Substitutions in an antibody Fv directed at SWC7

The target is SWR1-complex protein 7 (SWC7) from Kluyveromyces lactis: MSTQNDSIALLLLQITLYHQQELAHADSSLSLDELLVEPIVDNTVVEKFTSHSMVQIYAPELAPLNIRSIKGLISDLFTNTNIQEPKNLITLANHYYSERLNYLQEEKIPELIQQMKDEYRKLAE

The starting Fv, with heavy (H:) and light (L:) chains each numbered sequentially, is: VH: EVQLVESGGGLVQPGGSLRLSCAASGFTFSSYNMNWVRQAPGKGLEWVSYISSDSDYIYYADSVKGRFTISRDNAKNSLSLQMNSLRDEDTAVYYCARESTSVTGWLHEYYGMDVWGQGTTVTVSS VL: DIQMTQSPSSVSASVGDRVTITCRASQGIRSWLAWYQQKPGKAPKFLIYAASSLQSGVPSRFSGSGSGTDFTLTISSLQPEDFATYYCQQAYRYPYTFGGGTKVEIK

In silico complex, binder last:
């Protein structure tokens, strides 16, 4: 399990989802409900994702990816994410948000609290 | 306080150019989509252009496409409208306006324009 | 493009009157409709969003209703400061479009 992968997956899903909303908002021939299941992925999605600071800092290996590779990542999210709900951009985003939230609550925050307690103990000695 | 202040209006001949500016303060400008709306003398409101918070989505009214260019500089908290090939029908008060949105379950809902500047007047006359 | 047809174009009313303004969209816009108030020489003021939600600071005598294509702005008891022009605007698709306005005047 990689918590950085969950955060990067969520980022890609958020960028892709917002793009579908803007496309549907600008073009009455496009159905948002259909786009949530089969999203249009173009250079706007690719550039927003690969140039994003989270990618540059935490997943720099993804920064040089081209449109075919980014479409592949999105397809992999649809294919490989195991959820009970019907898969679309929203249900996938909910999944990765929940996984990230659970990691923060169960692992990361308690770890940081313990590190702070240990530092206070050292200062008191 | 939240504030938008337009500038750059004036008198120009047909075929001329003007650049309008809008200075934002009192809020995180880089988080908001922005619009230009105009109002001809004695007439109603007409939407002119939209730019998303990150500049990745830009739209224009058909009446100004190819002549007007919207842009923003998030570091300077400024919105701009470059107006070229001006026509008599472009005469109006131009407002910059902040879009109000909300996110519900990853979906953006578009509410309209909750903050407006005082407007700047553009007069196109021979 | 979505046309917004507003009626009436003007109304004469007295303080205390109930005023109703209607707005019709040329196609369904769900509840993605805003109302604005504009006084002479001033910028529009955001009044109602999502067809029926009051913007913060707007008096409760203002209310909005409707969905789909037919929308209504109601002022339950007109006050002297409510004499203004009112505009509806759809936020459903670009280009955003406004109604033609309704001028509320003193009788």
């Amino acid at each position: 399990m990689s918590t950085q992968n969950d955060s990067i997956a969520l980022l890609l899903l958020q960028i892709t989802l917002y793009h579908q909303q803007e496309l549907a908002h600008a073009d009455s021939s496009l159905s948002l409900d259909e786009l949530l299941v089969e999203p249009i992925v173009d250079n706007t999605v690719v550039e927003k994702f690969t140039s994003h600071s989270m990618v540059q800092i935490y997943a720099p290996e993804l920064a040089p990816l081209n449109i075919r590779s980014i479409k592949g990542l999105i397809s992999d999210l649809f294919t490989n994410t195991n959820i009970q709900e019907p898969k679309n951009l929203i249900t996938l985003a909910n999944h990765y948000y929940s996984e990230r939230l659970n990691y923060l609550q169960e692992e990361k925050i308690p770890e940081l609290i313990q590190q702070m307690k240990d530092e206070y103990r050292k200062l008191a000695e | 306080e939240v504030q938008l202040v337009e500038s750059g209006g004036g008198l120009v001949q047909p075929g001329g150019s003007l650049r309008l500016s809008c200075a934002a303060s009192g809020f995180t400008f880089s988080s908001y989509n922005m619009n230009w709306v105009r109002q001809a003398p004695g007439k109603g409101l007409e939407w002119v252009s939209y730019i998303s918070s990150d500049s990745d989505y830009i739209y224009y009214a058909d009446s100004v496409k190819g002549r007007f260019t919207i842009s923003r500089d998030n570091a300077k908290n400024s919105l701009s409208l470059q107006m070229n090939s001006l026509r008599d029908e472009d005469t109006a008060v131009y407002y910059c306006a902040r879009e109000s949105t909300s996110v519900t379950g990853w979906l953006h809902e578009y509410y309209g324009m909750d903050v407006w500047g005082q407007g700047t007047t553009v007069t196109v006359s021979s | 493009d979505i046309q917004m047809t507003q009626s009436p174009s003007s109304v004469s009313a007295s303080v205390g009157d109930r005023v109703t303004i209607t707005c019709r969209a040329s196609q369904g816009i769900r509840s993605w409709l805003a109302w604005y108030q504009q006084k002479p020489g001033k910028a529009p003021k955001f009044l109602i969003y999502a067809a029926s939600s009051l913007q913060s600071g707007v008096p409760s005598r203002f209310s909005g209703s409707g969905s789909g294509t037919d929308f209504t702005l109601t002022i339950s008891s007109l006050q002297p400061e409510d004499f203004a022009t009112y505009y509806c605007q759809q936020a459903y698709r670009y280009p955003y479009t406004f109604g033609g306005g309704t001028k509320v005047e003193i009788k």

All structures and binding effects here are computed rather than measured.

The first mutant, H:D56N+H:Y110W, is predicted to bind far more loosely than the starting design, which remains the baseline. H:Asp56 normally forms a salt bridge with target Lys48, while H:Tyr110 hydrogen-bonds to target Glu22 and rests against His25 (unprefixed residues are always the target's). The mutant cannot be placed reliably on the target. Losing the charge pair is a plausible cause, but the two substitutions are not separated here.

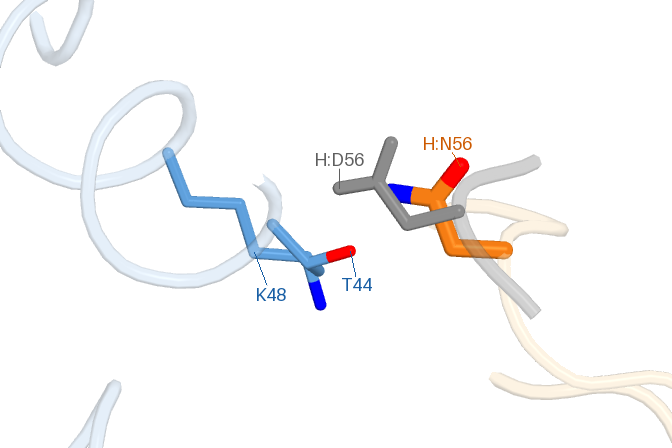
H:D56N near Thr44 and Lys48, with the old side chain gray, the new one orange and target residues blue. Only one of the repeated predictions is pictured each time, with dashes for its possible hydrogen bonds; the discussion ignores those that don't recur across predictions.

In the model, L:Y92N appears to improve binding, and it enters the baseline. Both residues hydrogen-bond to His25 through the backbone. With asparagine, the backbone of L:Ala91 also bonds to His25, while L:Trp32 and L:Arg93 stop packing against it. The smaller side chain may let the loop settle around the histidine.

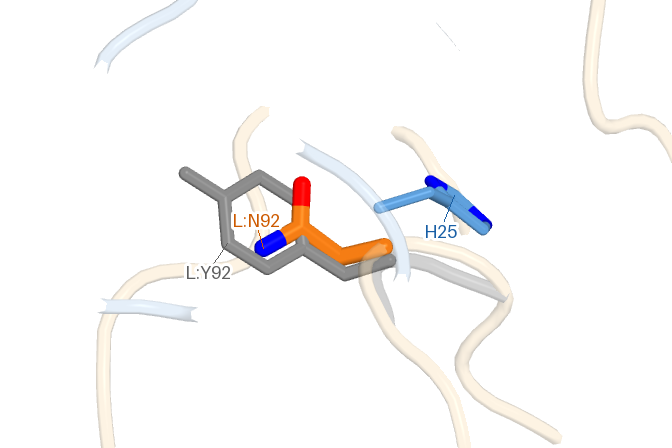
L:Y92N beside His25.

For H:Y57W+L:A50K+L:N92Y, the computed result is a large loss. H:Tyr57 lies against Tyr18, His19, Glu22 and Thr44 and hydrogen-bonds to His19. The bulkier tryptophan reaches Leu23 but gives up Tyr18, Thr44 and that bond. L:Lys50 makes no lasting contact, and the L:Ala91 bond disappears as L:Tyr92 returns, so both chains may contribute.

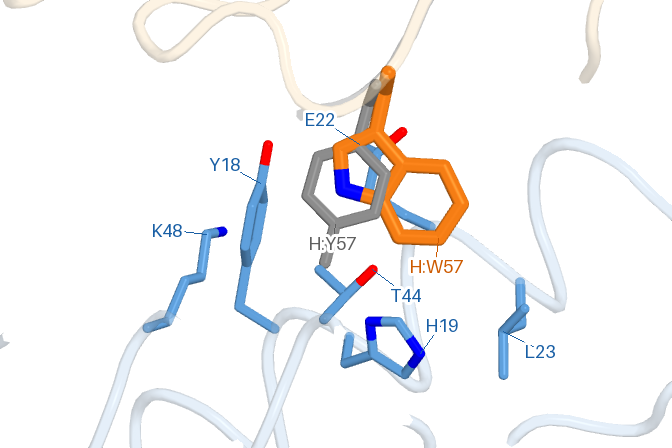
H:Y57W among Tyr18, His19, Glu22, Leu23 and Thr44.

We would expect H:Y57K+H:L107T+L:R93Y to bind much more weakly than the baseline. It removes the H:Tyr57 ring, puts a small polar residue where H:Leu107 meets Leu17, Gln21 and Ile90, and replaces the arginine touching Ser28. Lost nonpolar packing is a reasonable suspect, but the modelled complex is too uncertain to show new contacts.

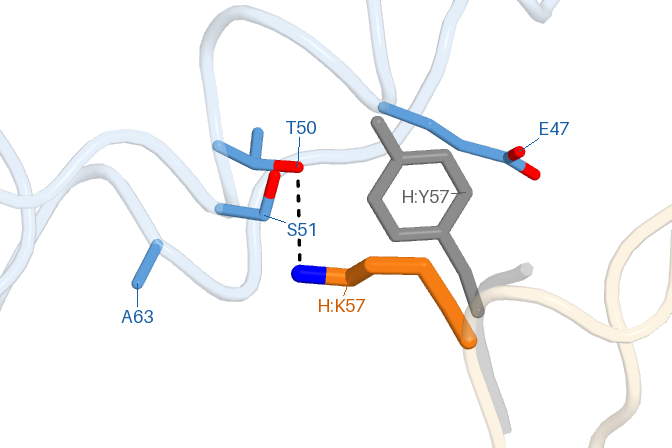
H:Y57K, with the old binder laid onto the new pose, near Glu47, Thr50, Ser51 and Ala63.

The prediction for H:Y110W+L:A50K+L:N92Y is about flat, and the baseline stands. H:Trp110 trades tyrosine's hydrogen bond to Glu22 for broader packing across Gln21, Glu22 and His25, while H:Tyr50 picks up a bond to Glu22. L:Lys50 again has no steady partner, and L:Tyr92 keeps the backbone bond. A benefit from tryptophan may be offsetting the cost of restoring L:Tyr92.

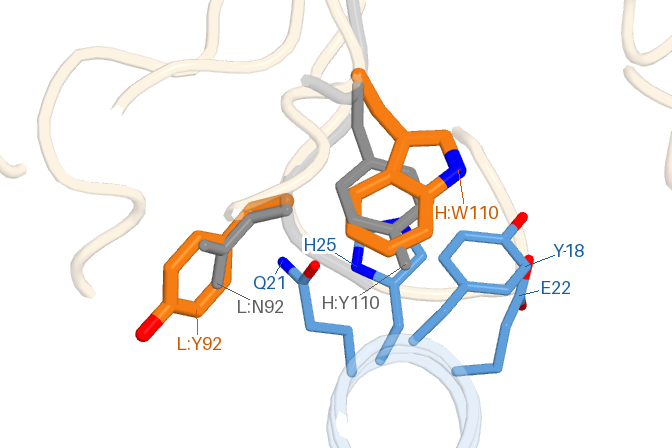
H:Y110W and L:N92Y with Tyr18, Gln21, Glu22 and His25.

Built from the same baseline, L:A50K+L:N92Y+L:Y94W is the weaker binder in the model. L:Tyr94 hydrogen-bonds to Glu22 and pairs backbone to backbone with His25. Tryptophan keeps the packing against His25 and Ala26 but makes neither bond. L:Tyr92 now only grazes His25 and the L:Ala91 bond is lost, suggesting that the whole loop has loosened its hold.

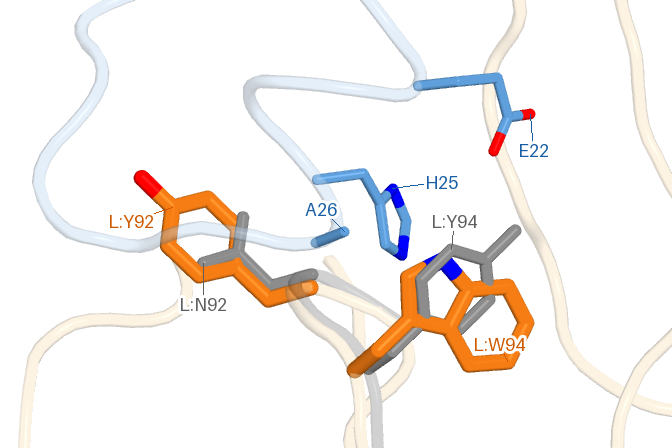
L:Y94W and L:N92Y with Glu22, His25 and Ala26.

With H:L107F+H:Y110T, the Fv is predicted to bind more loosely. H:Phe107 keeps Gln21 and Ile90 but exchanges Leu17 for Leu32. The short H:Thr110 loses steady contact with Glu22 and His25, and H:His108 loses its backbone bond to Gln21. New contacts from H:Tyr50 to Glu22 and from H:Trp106 to Leu17 apparently do not compensate.

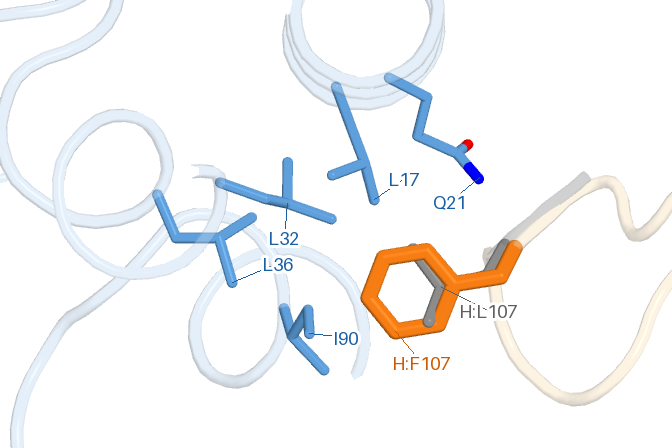
H:L107F among Leu17, Gln21, Leu32, Leu36 and Ile90.

As modelled, H:E99D+H:Y110W+L:A50K leaves the Fv slightly better at binding, and all three substitutions join L:Asn92 in the baseline. H:Trp110 again spreads over Gln21, Glu22 and His25, and L:Trp32 returns to His25. Neither H:Asp99 nor L:Lys50 steadily touches the target. The broad indole ring is the most visible explanation, although indirect effects of the other two remain possible.

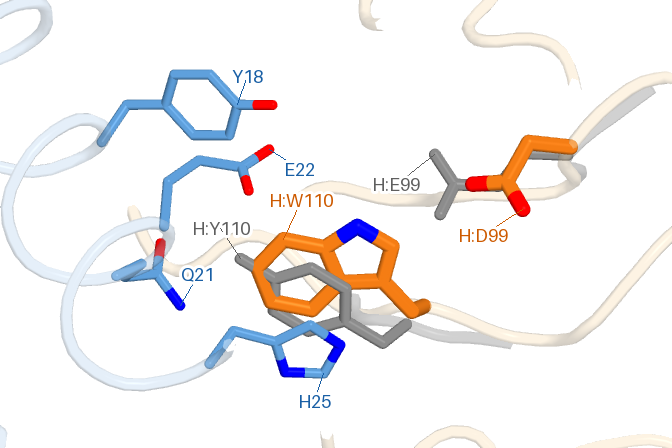
H:Y110W and H:E99D with Tyr18, Gln21, Glu22 and His25.

The computed result for H:D99E+H:H108Q+H:W110Y is a loss against this new baseline. H:Tyr110 recovers its bond to Glu22 but packs only against His25. H:Gln108 keeps the backbone bond to Gln21 without histidine's contact with Tyr18, and H:Glu99 finds no steady partner. His25 also loses its contacts with L:Trp32 and L:Ala91.

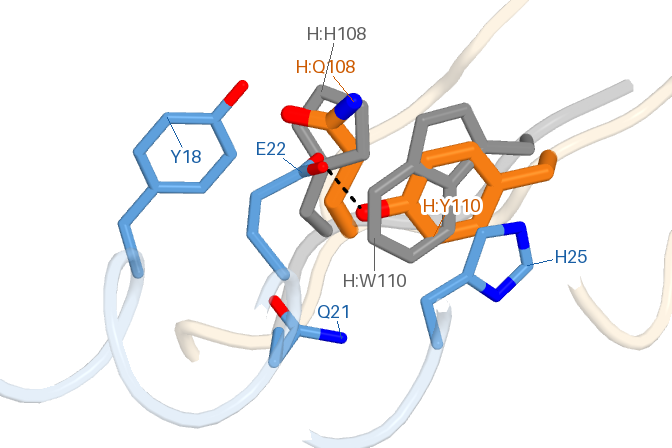
H:W110Y and H:H108Q with Tyr18, Gln21, Glu22 and His25.

For H:D99E+H:H108Q, we would expect slightly weaker binding than the baseline's. Glutamine here preserves both the Tyr18 packing and the Gln21 bond, but the same light-chain contacts with His25 are lost. This mutant differs from the preceding one only in retaining H:Trp110, so its milder loss suggests that tryptophan suits the site better than tyrosine.

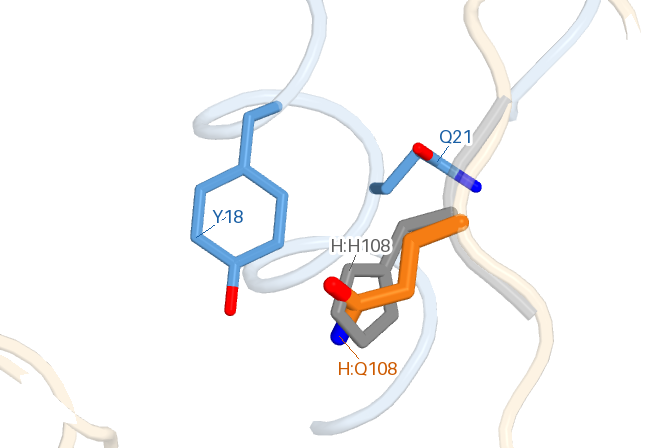
H:H108Q beside Tyr18 and Gln21.

Predicted binding for H:S52N+H:S102K+H:H108Q+L:A91S+L:N92H is slightly up, and the whole set is carried forward. H:Gln108 packs against Gln21 as well as Tyr18, H:Asn52 just brushes Tyr18, and H:Lys102 has no steady contact. L:Ser91 and L:His92 keep the backbone bonds to His25. H:Trp106 adds packing against Leu17 and a backbone bond to Gln21, while H:Trp110 withdraws from Gln21 and Glu22, and L:Trp32 from His25. No single substitution can be credited for this redistribution.

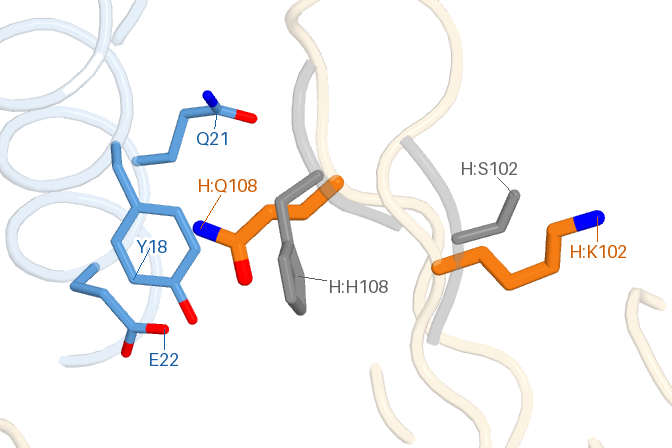
H:H108Q and H:S102K with Tyr18, Gln21 and Glu22.

Made from that baseline, H:S31D+H:S53T+H:K102S is modelled as the slightly weaker binder. None of these positions holds a steady contact before or after substitution, so the contacts do not explain the result.

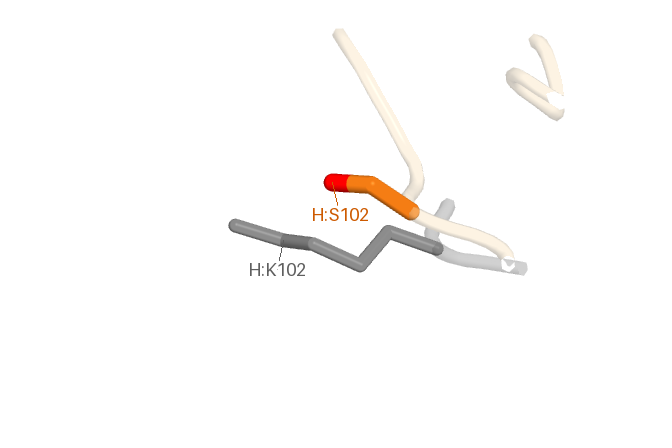
H:K102S, with no target residue close enough to be drawn.

The H:W110N mutant is predicted to bind more loosely. Asparagine still touches His25 and even hydrogen-bonds to it, H:Asn52 bonds to Tyr18, and H:Trp106 reaches Ile90. However, the bond from L:Tyr96 to His25 and the backbone bond from H:Trp106 to Gln21 are lost. A large ring here may support its neighbours in a way that a small polar group cannot.

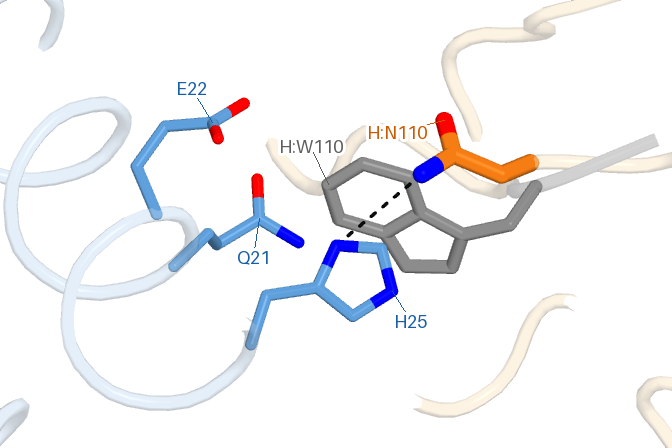
H:W110N with Gln21, Glu22 and His25.

In the model, H:S31D+H:K102S appears to leave binding slightly worse. Neither position steadily touches the target, although the L:Tyr96 bond to His25 is lost. The similar outcome with H:S53T included suggests that threonine matters little. Both mutants make the Fv more negative, which might act at a distance, but the contacts cannot establish this.

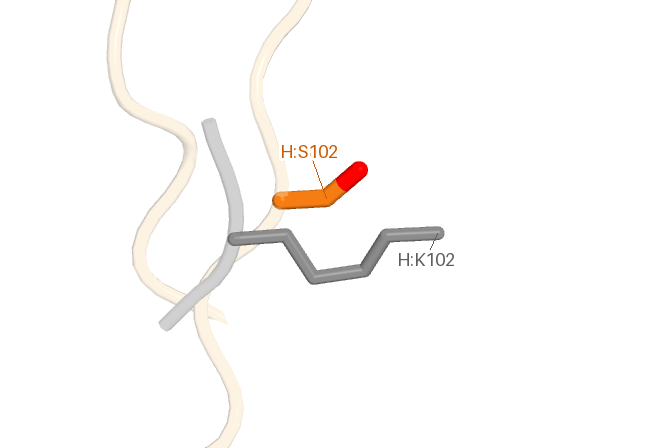
The site of H:K102S, with no target residue near enough to show.

The best design therefore carries H:S52N+H:E99D+H:S102K+H:H108Q+H:Y110W+L:A50K+L:A91S+L:Y92H. It has a confidently modelled interface and is predicted to bind far better than the starting Fv: VH: EVQLVESGGGLVQPGGSLRLSCAASGFTFSSYNMNWVRQAPGKGLEWVSYINSDSDYIYYADSVKGRFTISRDNAKNSLSLQMNSLRDEDTAVYYCARDSTKVTGWLQEWYGMDVWGQGTTVTVSS VL: DIQMTQSPSSVSASVGDRVTITCRASQGIRSWLAWYQQKPGKAPKFLIYKASSLQSGVPSRFSGSGSGTDFTLTISSLQPEDFATYYCQQSHRYPYTFGGGTKVEIK

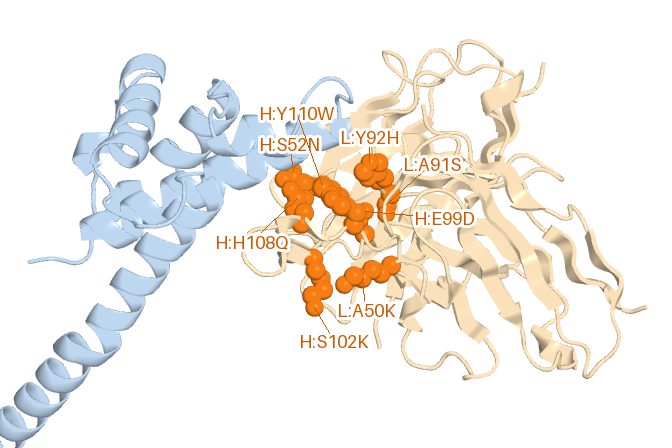
The final complex, with the target pale blue, the binder pale orange and side chains that differ from the start as orange spheres.

The predictions favor a binder that surrounds His25 and covers the helical face bearing Tyr18, Gln21 and Glu22. The light chain supplies backbone hydrogen bonds to His25 from L:Ser91, L:His92 and L:Tyr94, with further bonds from L:Tyr94 to Glu22 and L:Tyr96 to His25. Even a position that binds through its backbone has side-chain preferences: asparagine outperforms tyrosine at L:92, and histidine is accepted alongside other changes. At H:110 the preference is for a large aromatic ring, ideally tryptophan.

Elsewhere, the favored designs keep H:Tyr57 for its packing and its bond to His19, and the acidic H:Asp54 and H:Asp56 opposite Lys48. H:Leu107 lies against Ile90, and H:Trp106, never varied, spans Leu10, Gln14, Leu17, Ala93 and Tyr97 and bonds to Asn94. The predictions argue against small polar residues at H:110. With less certainty, because the substitutions come in combinations, they also discourage replacing H:Asp56, H:Tyr57, H:Leu107, L:Arg93 or L:Tyr94, and in particular exchanging the hydrogen-bonded tyrosines at H:57 and L:94 for tryptophan.